Designing a minibinder against a Pentapetalae expansin

The binder covers a loop-rich surface of this expansin: a glycine-rich start to the chain, a loop with two adjacent prolines, a tyrosine with charged neighbours, and a tryptophan on a strand. The structures and binding effects described here all come from a prediction model, and none has been measured at the bench.

Target sequence: MGGACGYGNVVDGGYSKYTAALSYALFNDGLTCGACYTLMCYDDPKWCKQGSSITVSATNSCPPSNKPSDNGGWCNRPRQHFDLSWQAFSQIVIADTPGIVPVLYERVACQKNGNIKIKITTQPYLNLVLVTNVGGAGDVHAVSVKGSPTGSWQQLTRSWGQNWAISTSGFSSAQSLSFQVTTSDGKSVTCNVASGWNFGKTYDGGAQFKS

Starting binder, 94 residues: GLNNKNDGEDLKDQLEKLIKKYSKKVYKEVKKMKKEGKSDEEIFNAIKEIYDEMLEELEEIIKDLDDEELKKDSVEFVLGNFASDVQEILEEFQ

Here is the predicted structure of the unmutated complex.
Amino acid sequence: MGGACGYGNVVDGGYSKYTAALSYALFNDGLTCGACYTLMCYDDPKWCKQGSSITVSATNSCPPSNKPSDNGGWCNRPRQHFDLSWQAFSQIVIADTPGIVPVLYERVACQKNGNIKIKITTQPYLNLVLVTNVGGAGDVHAVSVKGSPTGSWQQLTRSWGQNWAISTSGFSSAQSLSFQVTTSDGKSVTCNVASGWNFGKTYDGGAQFKS
Amino acid sequence: GLNNKNDGEDLKDQLEKLIKKYSKKVYKEVKKMKKEGKSDEEIFNAIKEIYDEMLEELEEIIKDLDDEELKKDSVEFVLGNFASDVQEILEEFQ
Repeated sequence: MGGACGYGNVVDGGYSKYTAALSYALFNDGLTCGACYTLMCYDDPKWCKQGSSITVSATNSCPPSNKPSDNGGWCNRPRQHFDLSWQAFSQIVIADTPGIVPVLYERVACQKNGNIKIKITTQPYLNLVLVTNVGGAGDVHAVSVKGSPTGSWQQLTRSWGQNWAISTSGFSSAQSLSFQVTTSDGKSVTCNVASGWNFGKTYDGGAQFKS
Repeated sequence: GLNNKNDGEDLKDQLEKLIKKYSKKVYKEVKKMKKEGKSDEEIFNAIKEIYDEMLEELEEIIKDLDDEELKKDSVEFVLGNFASDVQEILEEFQ
């Protein structure tokens, strides 16, 4: 499955193997995609690796269930649950755990290598801008675009995950494009994609949040 | 198969199987149509038909749930994961 954040193969999309699928109380309709959390297994001395923590990126939602949220429906509202990648889970638990443990968690700054990446794709009903490898708060809450030479900023509508809808009527590959990316903490950076860009290609946006 | 007898299968499993079933169907169809030299428009129309079939089956899975939030979350889970799968498939064959 490609994941509800739209990142695809998380390693190829600039995300480490340390990932989490979030329960619906945390996922916030995809707005939490890209956020980073540090987790520690807590108050289960049989299964917790004492003193261990792991930092993960939120890259998916976990599936809802018709079981109760406190008895097998761990991803259902109102439960706050992290369905960790095996690589992340193994850092905080003893190897023979039954698969669910209590955790403490905290939002933390995302540590990313390189700049924010921009990919513009065409889809059956509209074009999309995928924003990935976002540092700092990590969870993008607003994207605006401006096309050269005379354009003004236009706010994009989030479609799903970190795919942002862009109208084709105002932009062409003959223009350079500037993207103002704003994360949940209200900080913004401007990314740029040079004229001559192609659909389906990932571009280095030339900017990153300081952590 | 006959899906009106899902009383022993959890919603989670039904939703995951639904996504896998229709993503696999899209993969096979796009691979075939690309090999046949079909246009992008023809391929997108075929994907839309598969999407509509998936939505009909999704409705059957969730119609008897009493919890409206659970219905909404189920739809979001399926549509987001399927959209992402379709995007990956199209990129593989571009």

The binder begins with its third helix across this surface, while its first helix and the preceding loop meet the target's proline loop.

1. With Leu15Met/Phe77Arg/Asn81His, predicted affinity decreases sharply from the starting design. Originally, Leu15 in helix 1 rests on target Pro64, while in helix 3 Phe77 covers target Met1 and Cys62 to Pro64, and Asn81 hydrogen-bonds to the target's Gly3 backbone. Arginine may suit that nonpolar patch poorly, but the variant cannot be placed reliably and no single substitution can be blamed.

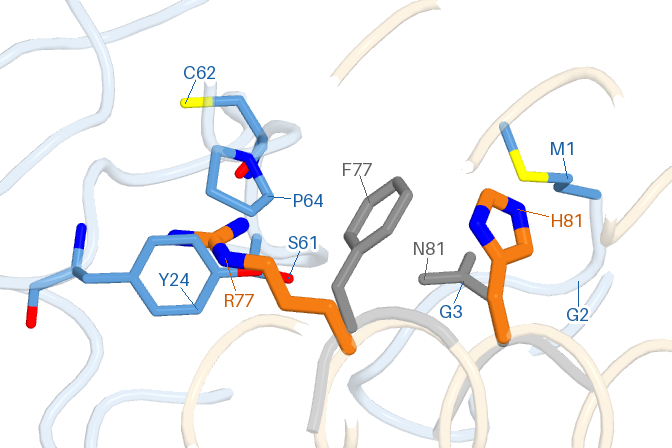
Phe77Arg/Asn81His overlaid on the earlier pose near target Met1, Gly3 and Pro64, with old side chains gray, new ones orange and target residues blue. Each close-up shows one of several predicted models, with close polar atoms joined by dashes; the text goes by what most predictions agree on, which may be fewer bonds.

2. Asp73Glu/Phe77Gly/Ser84Gly also brings a large decrease in predicted affinity. Binder Asp73 normally forms a salt bridge with target Arg77, and binder Ser84 hydrogen-bonds to target Gly3 and Trp160. No dependable pose emerges, perhaps because two glycines both remove contacting side chains and loosen helix 3.

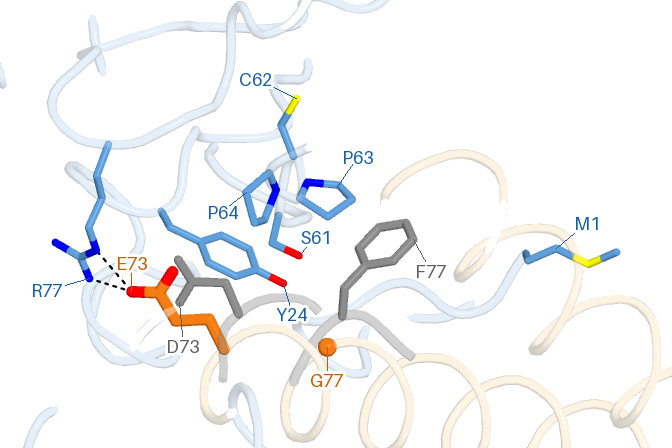
Asp73Glu/Phe77Gly beside target Tyr24, Pro63, Pro64 and Arg77.

3. Phe44Val/Phe77Ile decreases predicted affinity. In helix 2, valine keeps the contact Phe44 had with target Pro124. Binder Ile77 still meets target Pro63 and Pro64 but no longer reaches Met1 or Cys62. That reduced coverage is a plausible cause, though the valine may contribute.

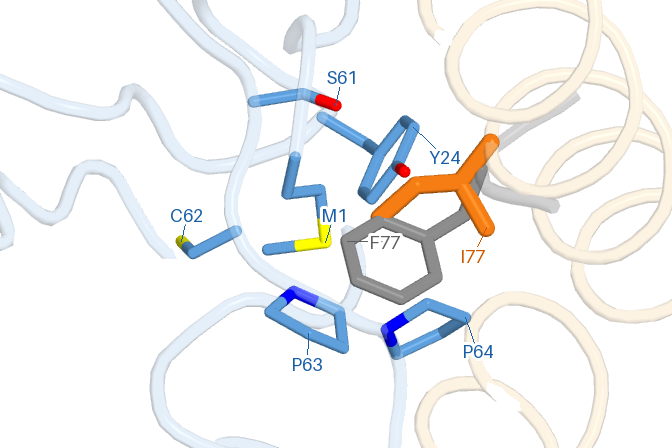
Phe77Ile with target Met1, Cys62, Pro63 and Pro64.

4. For Asp10Ser/Asp73Glu, predicted affinity decreases steeply. Binder Glu73 preserves the salt bridge to target Arg77, but in the early loop Ser10 loses aspartate's hydrogen bond to target Ser65. Backbone hydrogen bonds from binder Leu11 and Lys12 to target Asn66 and Pro64 also disappear, suggesting that the loop has lost its anchoring.

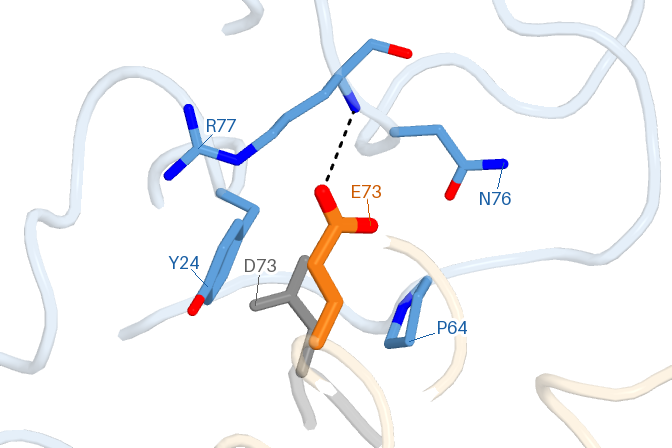
Asp73Glu among target Tyr24, Pro64, Asn76 and Arg77.

5. Leu11Gln/Phe77Val produces a large decrease in predicted affinity. Gln11, in helix 1, still touches target Asn66 but gives up leucine's backbone bond there and its contact with Ser65. Binder Val77 meets target Tyr24 and Pro63, leaving Met1, Cys62 and Pro64. Helix 1 also loses its hold on target Pro64, and new salt bridges elsewhere apparently fail to compensate.

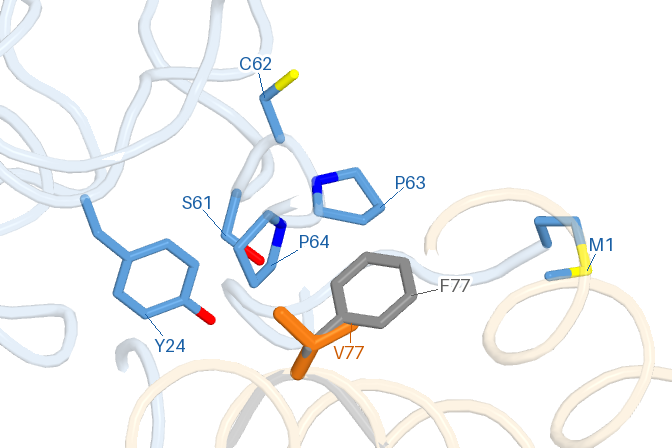
Phe77Val near target Tyr24, Cys62, Pro63 and Pro64.

6. After Ile19Met/Asp73Phe/Ser84Leu, predicted affinity decreases greatly. Binder Ile19 originally lies against target Met1. Phenylalanine cannot reproduce the salt bridge to target Arg77, nor leucine the serine's hydrogen bonds. Those losses could matter, but the modelled complex is too uncertain to tell.

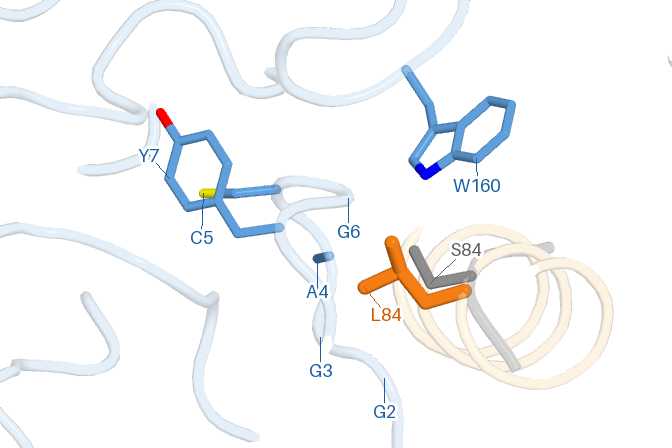
Ser84Leu overlaid on the earlier pose beside target Gly2, Gly3 and Trp160.

7. Asp73Met/Glu76Ala gives a decrease in predicted affinity. Alanine removes a negative charge beside target Asp29 and only grazes Tyr24. Methionine lies against target Tyr24, Pro64 and Asn76 but forfeits the salt bridge to Arg77. That loss may outweigh the relieved repulsion, even though binder Glu69 now pairs with the arginine.

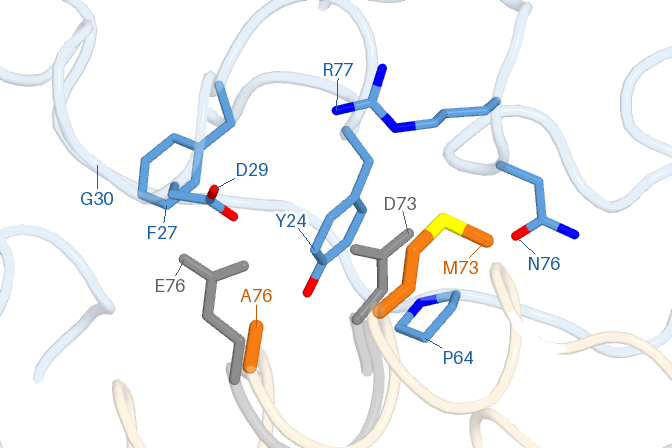
Asp73Met/Glu76Ala with target Tyr24, Asp29, Asn76 and Arg77.

8. With Asp73Pro/Glu76Gln/Glu88Ile, the decrease in predicted affinity is large. Binder Glu76 had faced target Asp29, and binder Glu88 only brushed target Gly2, Gly8 and Asn9. Proline removes the charge paired with target Arg77 and probably distorts helix 3, although there is no trustworthy pose to confirm this.

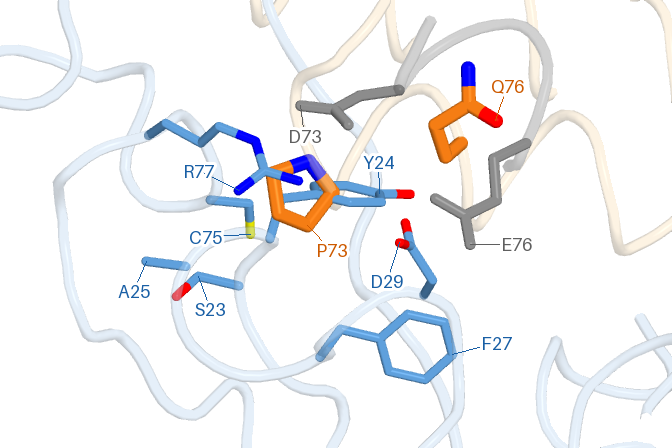
Asp73Pro/Glu76Gln overlaid on the earlier pose near target Tyr24, Asp29 and Arg77.

9. Glu76Phe/Gly80Asp/Asn81Leu increases predicted affinity over the start and becomes the best design so far. Binder Phe76 makes no lasting contact, but the like-charge pairing with target Asp29 is gone. Binder Asp80 rests on target Ala4, which glycine hardly reached, and Leu81 trades asparagine's hydrogen bond for packing against target Gly3 and Ala4. Binder Gln87 also gains a hydrogen bond to the target's Gly6 backbone, while some contacts with target Met1 and Gly2 lapse. Charge relief and closer packing could both contribute.

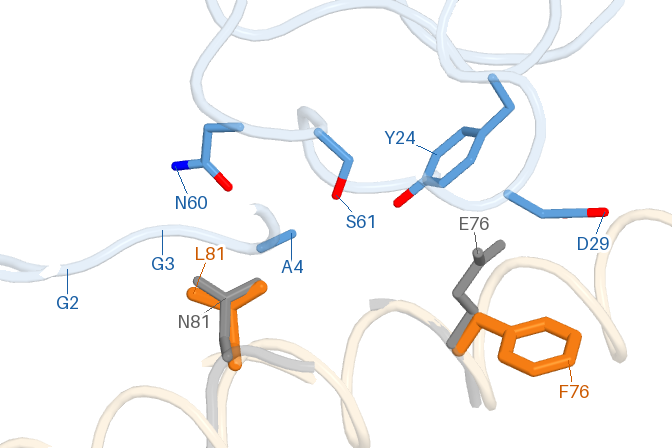
Glu76Phe/Asn81Leu beside target Gly3, Ala4, Tyr24 and Asp29.

10. Adding Asp10His to design 9 decreases predicted affinity sharply. The aspartate had hydrogen-bonded to target Ser65, and with histidine the binder has no reliable placement. This lone substitution, read alongside design 4, suggests that a small acidic side chain helps secure the binder's loop.

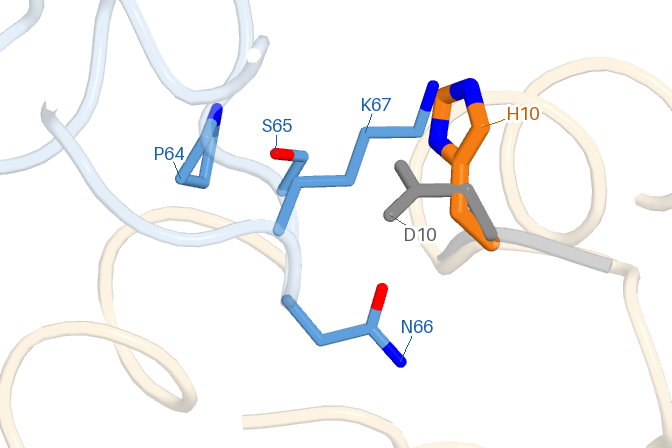
Asp10His next to target Pro64, Ser65, Asn66 and Lys67.

11. Lys12Ser/Glu88Leu increases predicted affinity over design 9, and both substitutions are carried forward. Binder Ser12 keeps lysine's contact with target Pro63 and its backbone bond to Pro64. Binder Leu88 exchanges a hydrogen bond to the target's Gly2 backbone for packing against Met1 and Asn9, and binder Glu69 gains a salt bridge to target Arg77. The new nonpolar contact may help, but its effect cannot be separated from the serine's.

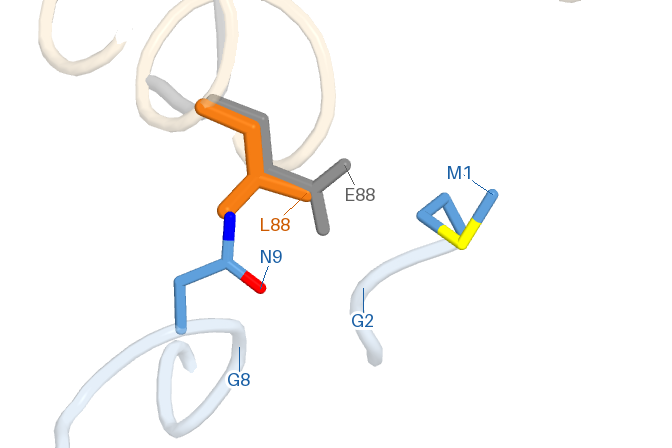
Glu88Leu among target Met1, Gly2, Gly8 and Asn9.

12. Phe76Lys brings an increase in predicted affinity over design 11, making this the best design so far. Where phenylalanine had no stable partner, lysine lies against target Tyr24 and forms both a salt bridge with Asp29 and a hydrogen bond to its backbone. Matching that negative charge probably explains the gain, despite nearby target Arg158 and the loss of binder Glu69's salt bridge.

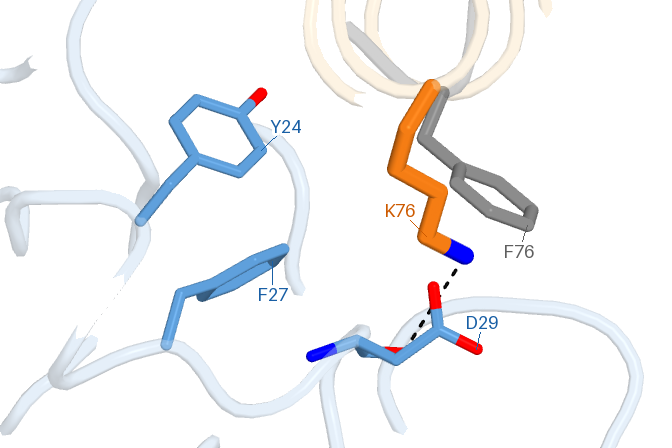
Phe76Lys with target Tyr24, Phe27 and Asp29.

13. Phe44Arg leaves predicted affinity about level with design 12 and is not kept. Contact shifts from target Gln123 and Pro124 to Pro124 and Tyr125. Arginine's long side chain may provide packing comparable to the ring's.

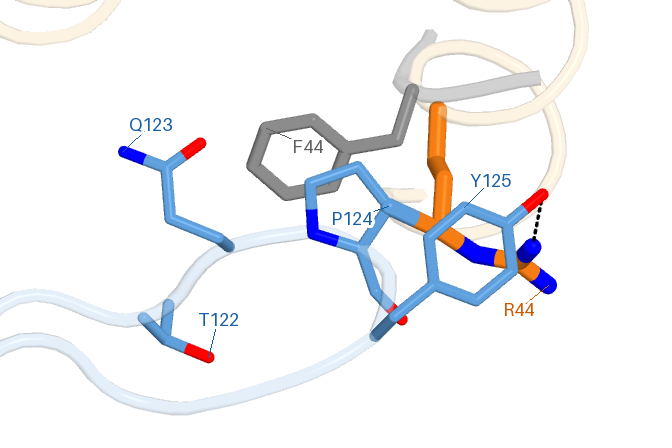
Phe44Arg beside target Gln123, Pro124 and Tyr125.

14. With Phe77Asn/Leu88Glu/Glu91Gln, predicted affinity is essentially unchanged, so design 12 stays. Binder Asn77 loses target Cys62 but retains Pro63 and Pro64 and hydrogen-bonds to Tyr24. Binder Glu88 replaces leucine's packing with hydrogen bonds to the backbone of target Met1 and Gly2. Binder Gln91 holds target Lys119 by a hydrogen bond in place of a salt bridge. Polar contacts seem able to compensate here, so an aromatic ring at binder position 77 is not indispensable.

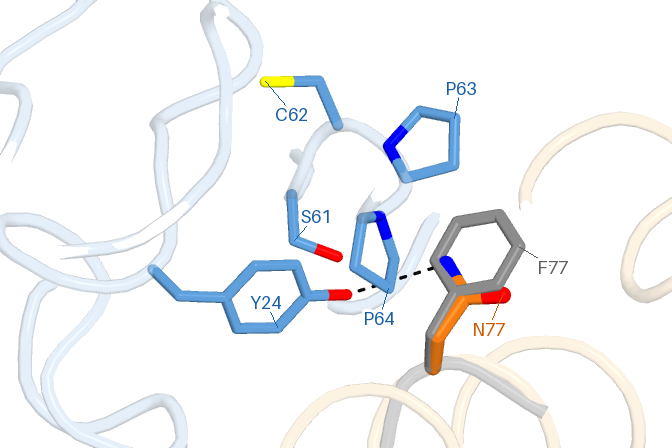
Phe77Asn near target Tyr24, Cys62, Pro63 and Pro64.

15. Glu16Gln/Leu65Met makes no appreciable difference to predicted affinity and is set aside. In helix 1, Gln16 settles against target Pro63, which glutamate only skimmed. In a binder loop, Met65 loses leucine's faint contact with target Asn66. Both positions appear peripheral.

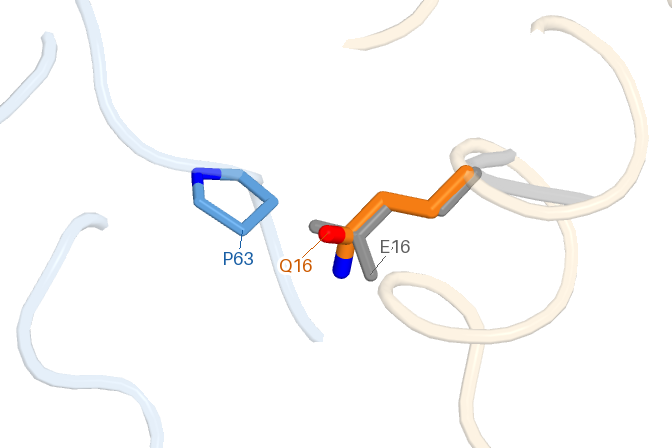
Glu16Gln beside target Pro63.

16. For Tyr51Gln/Ser84Gly, predicted affinity holds roughly steady, and neither substitution is retained. Binder position 51, in helix 2, has no persistent target contact either way. Glycine gives up serine's hydrogen bond to target Gly3 and most of its contact with Trp160. New contacts from binder Asp85 and Leu88 to target Gly2 may offset this.

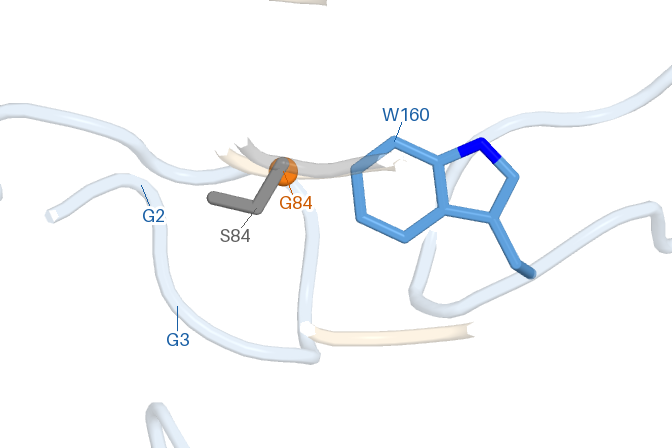
Ser84Gly with target Gly2, Gly3 and Trp160.

The overall best is design 12, which carries Lys12Ser/Glu76Lys/Gly80Asp/Asn81Leu/Glu88Leu. Its predicted affinity is far above that of the start, and its interface is modelled with confidence.

Final sequence: GLNNKNDGEDLSDQLEKLIKKYSKKVYKEVKKMKKEGKSDEEIFNAIKEIYDEMLEELEEIIKDLDDEELKKDSVKFVLDLFASDVQLILEEFQ

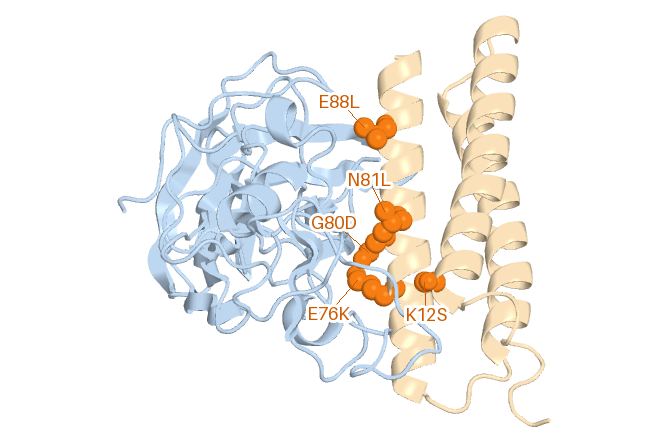
The final complex, with the target pale blue, the binder pale orange and side chains that differ from the start as orange spheres.

Against this target, the predictions favor aspartate at binder position 10 to engage target Ser65, with binder Leu11, Ser12 and Leu15 holding the same loop through packing and backbone hydrogen bonds. On helix 3 they favor complementary charges: Asp73 for target Arg77, and Lys76 for target Asp29. Binder Asp10 and Lys76 have the clearest support, since single substitutions test both.

Binder position 77 should cover target Pro63 and Pro64, with phenylalanine or, in the combination tried, an asparagine that also bonds to target Tyr24. Binder Asp80, Leu81 and Leu88 fit against the start of the target chain, although each was introduced alongside other substitutions. Binder Ala83, Ser84 and Gln87 meet target Trp160, and positions 16, 44, 51, 65, 84 and 91 appear to tolerate some change.

The predictions argue against histidine at binder position 10, and probably against serine there or an acid facing target Asp29. On evidence from combined substitutions only, they also disfavor nonpolar residues or proline at binder position 73, and arginine, glycine, valine or isoleucine at 77.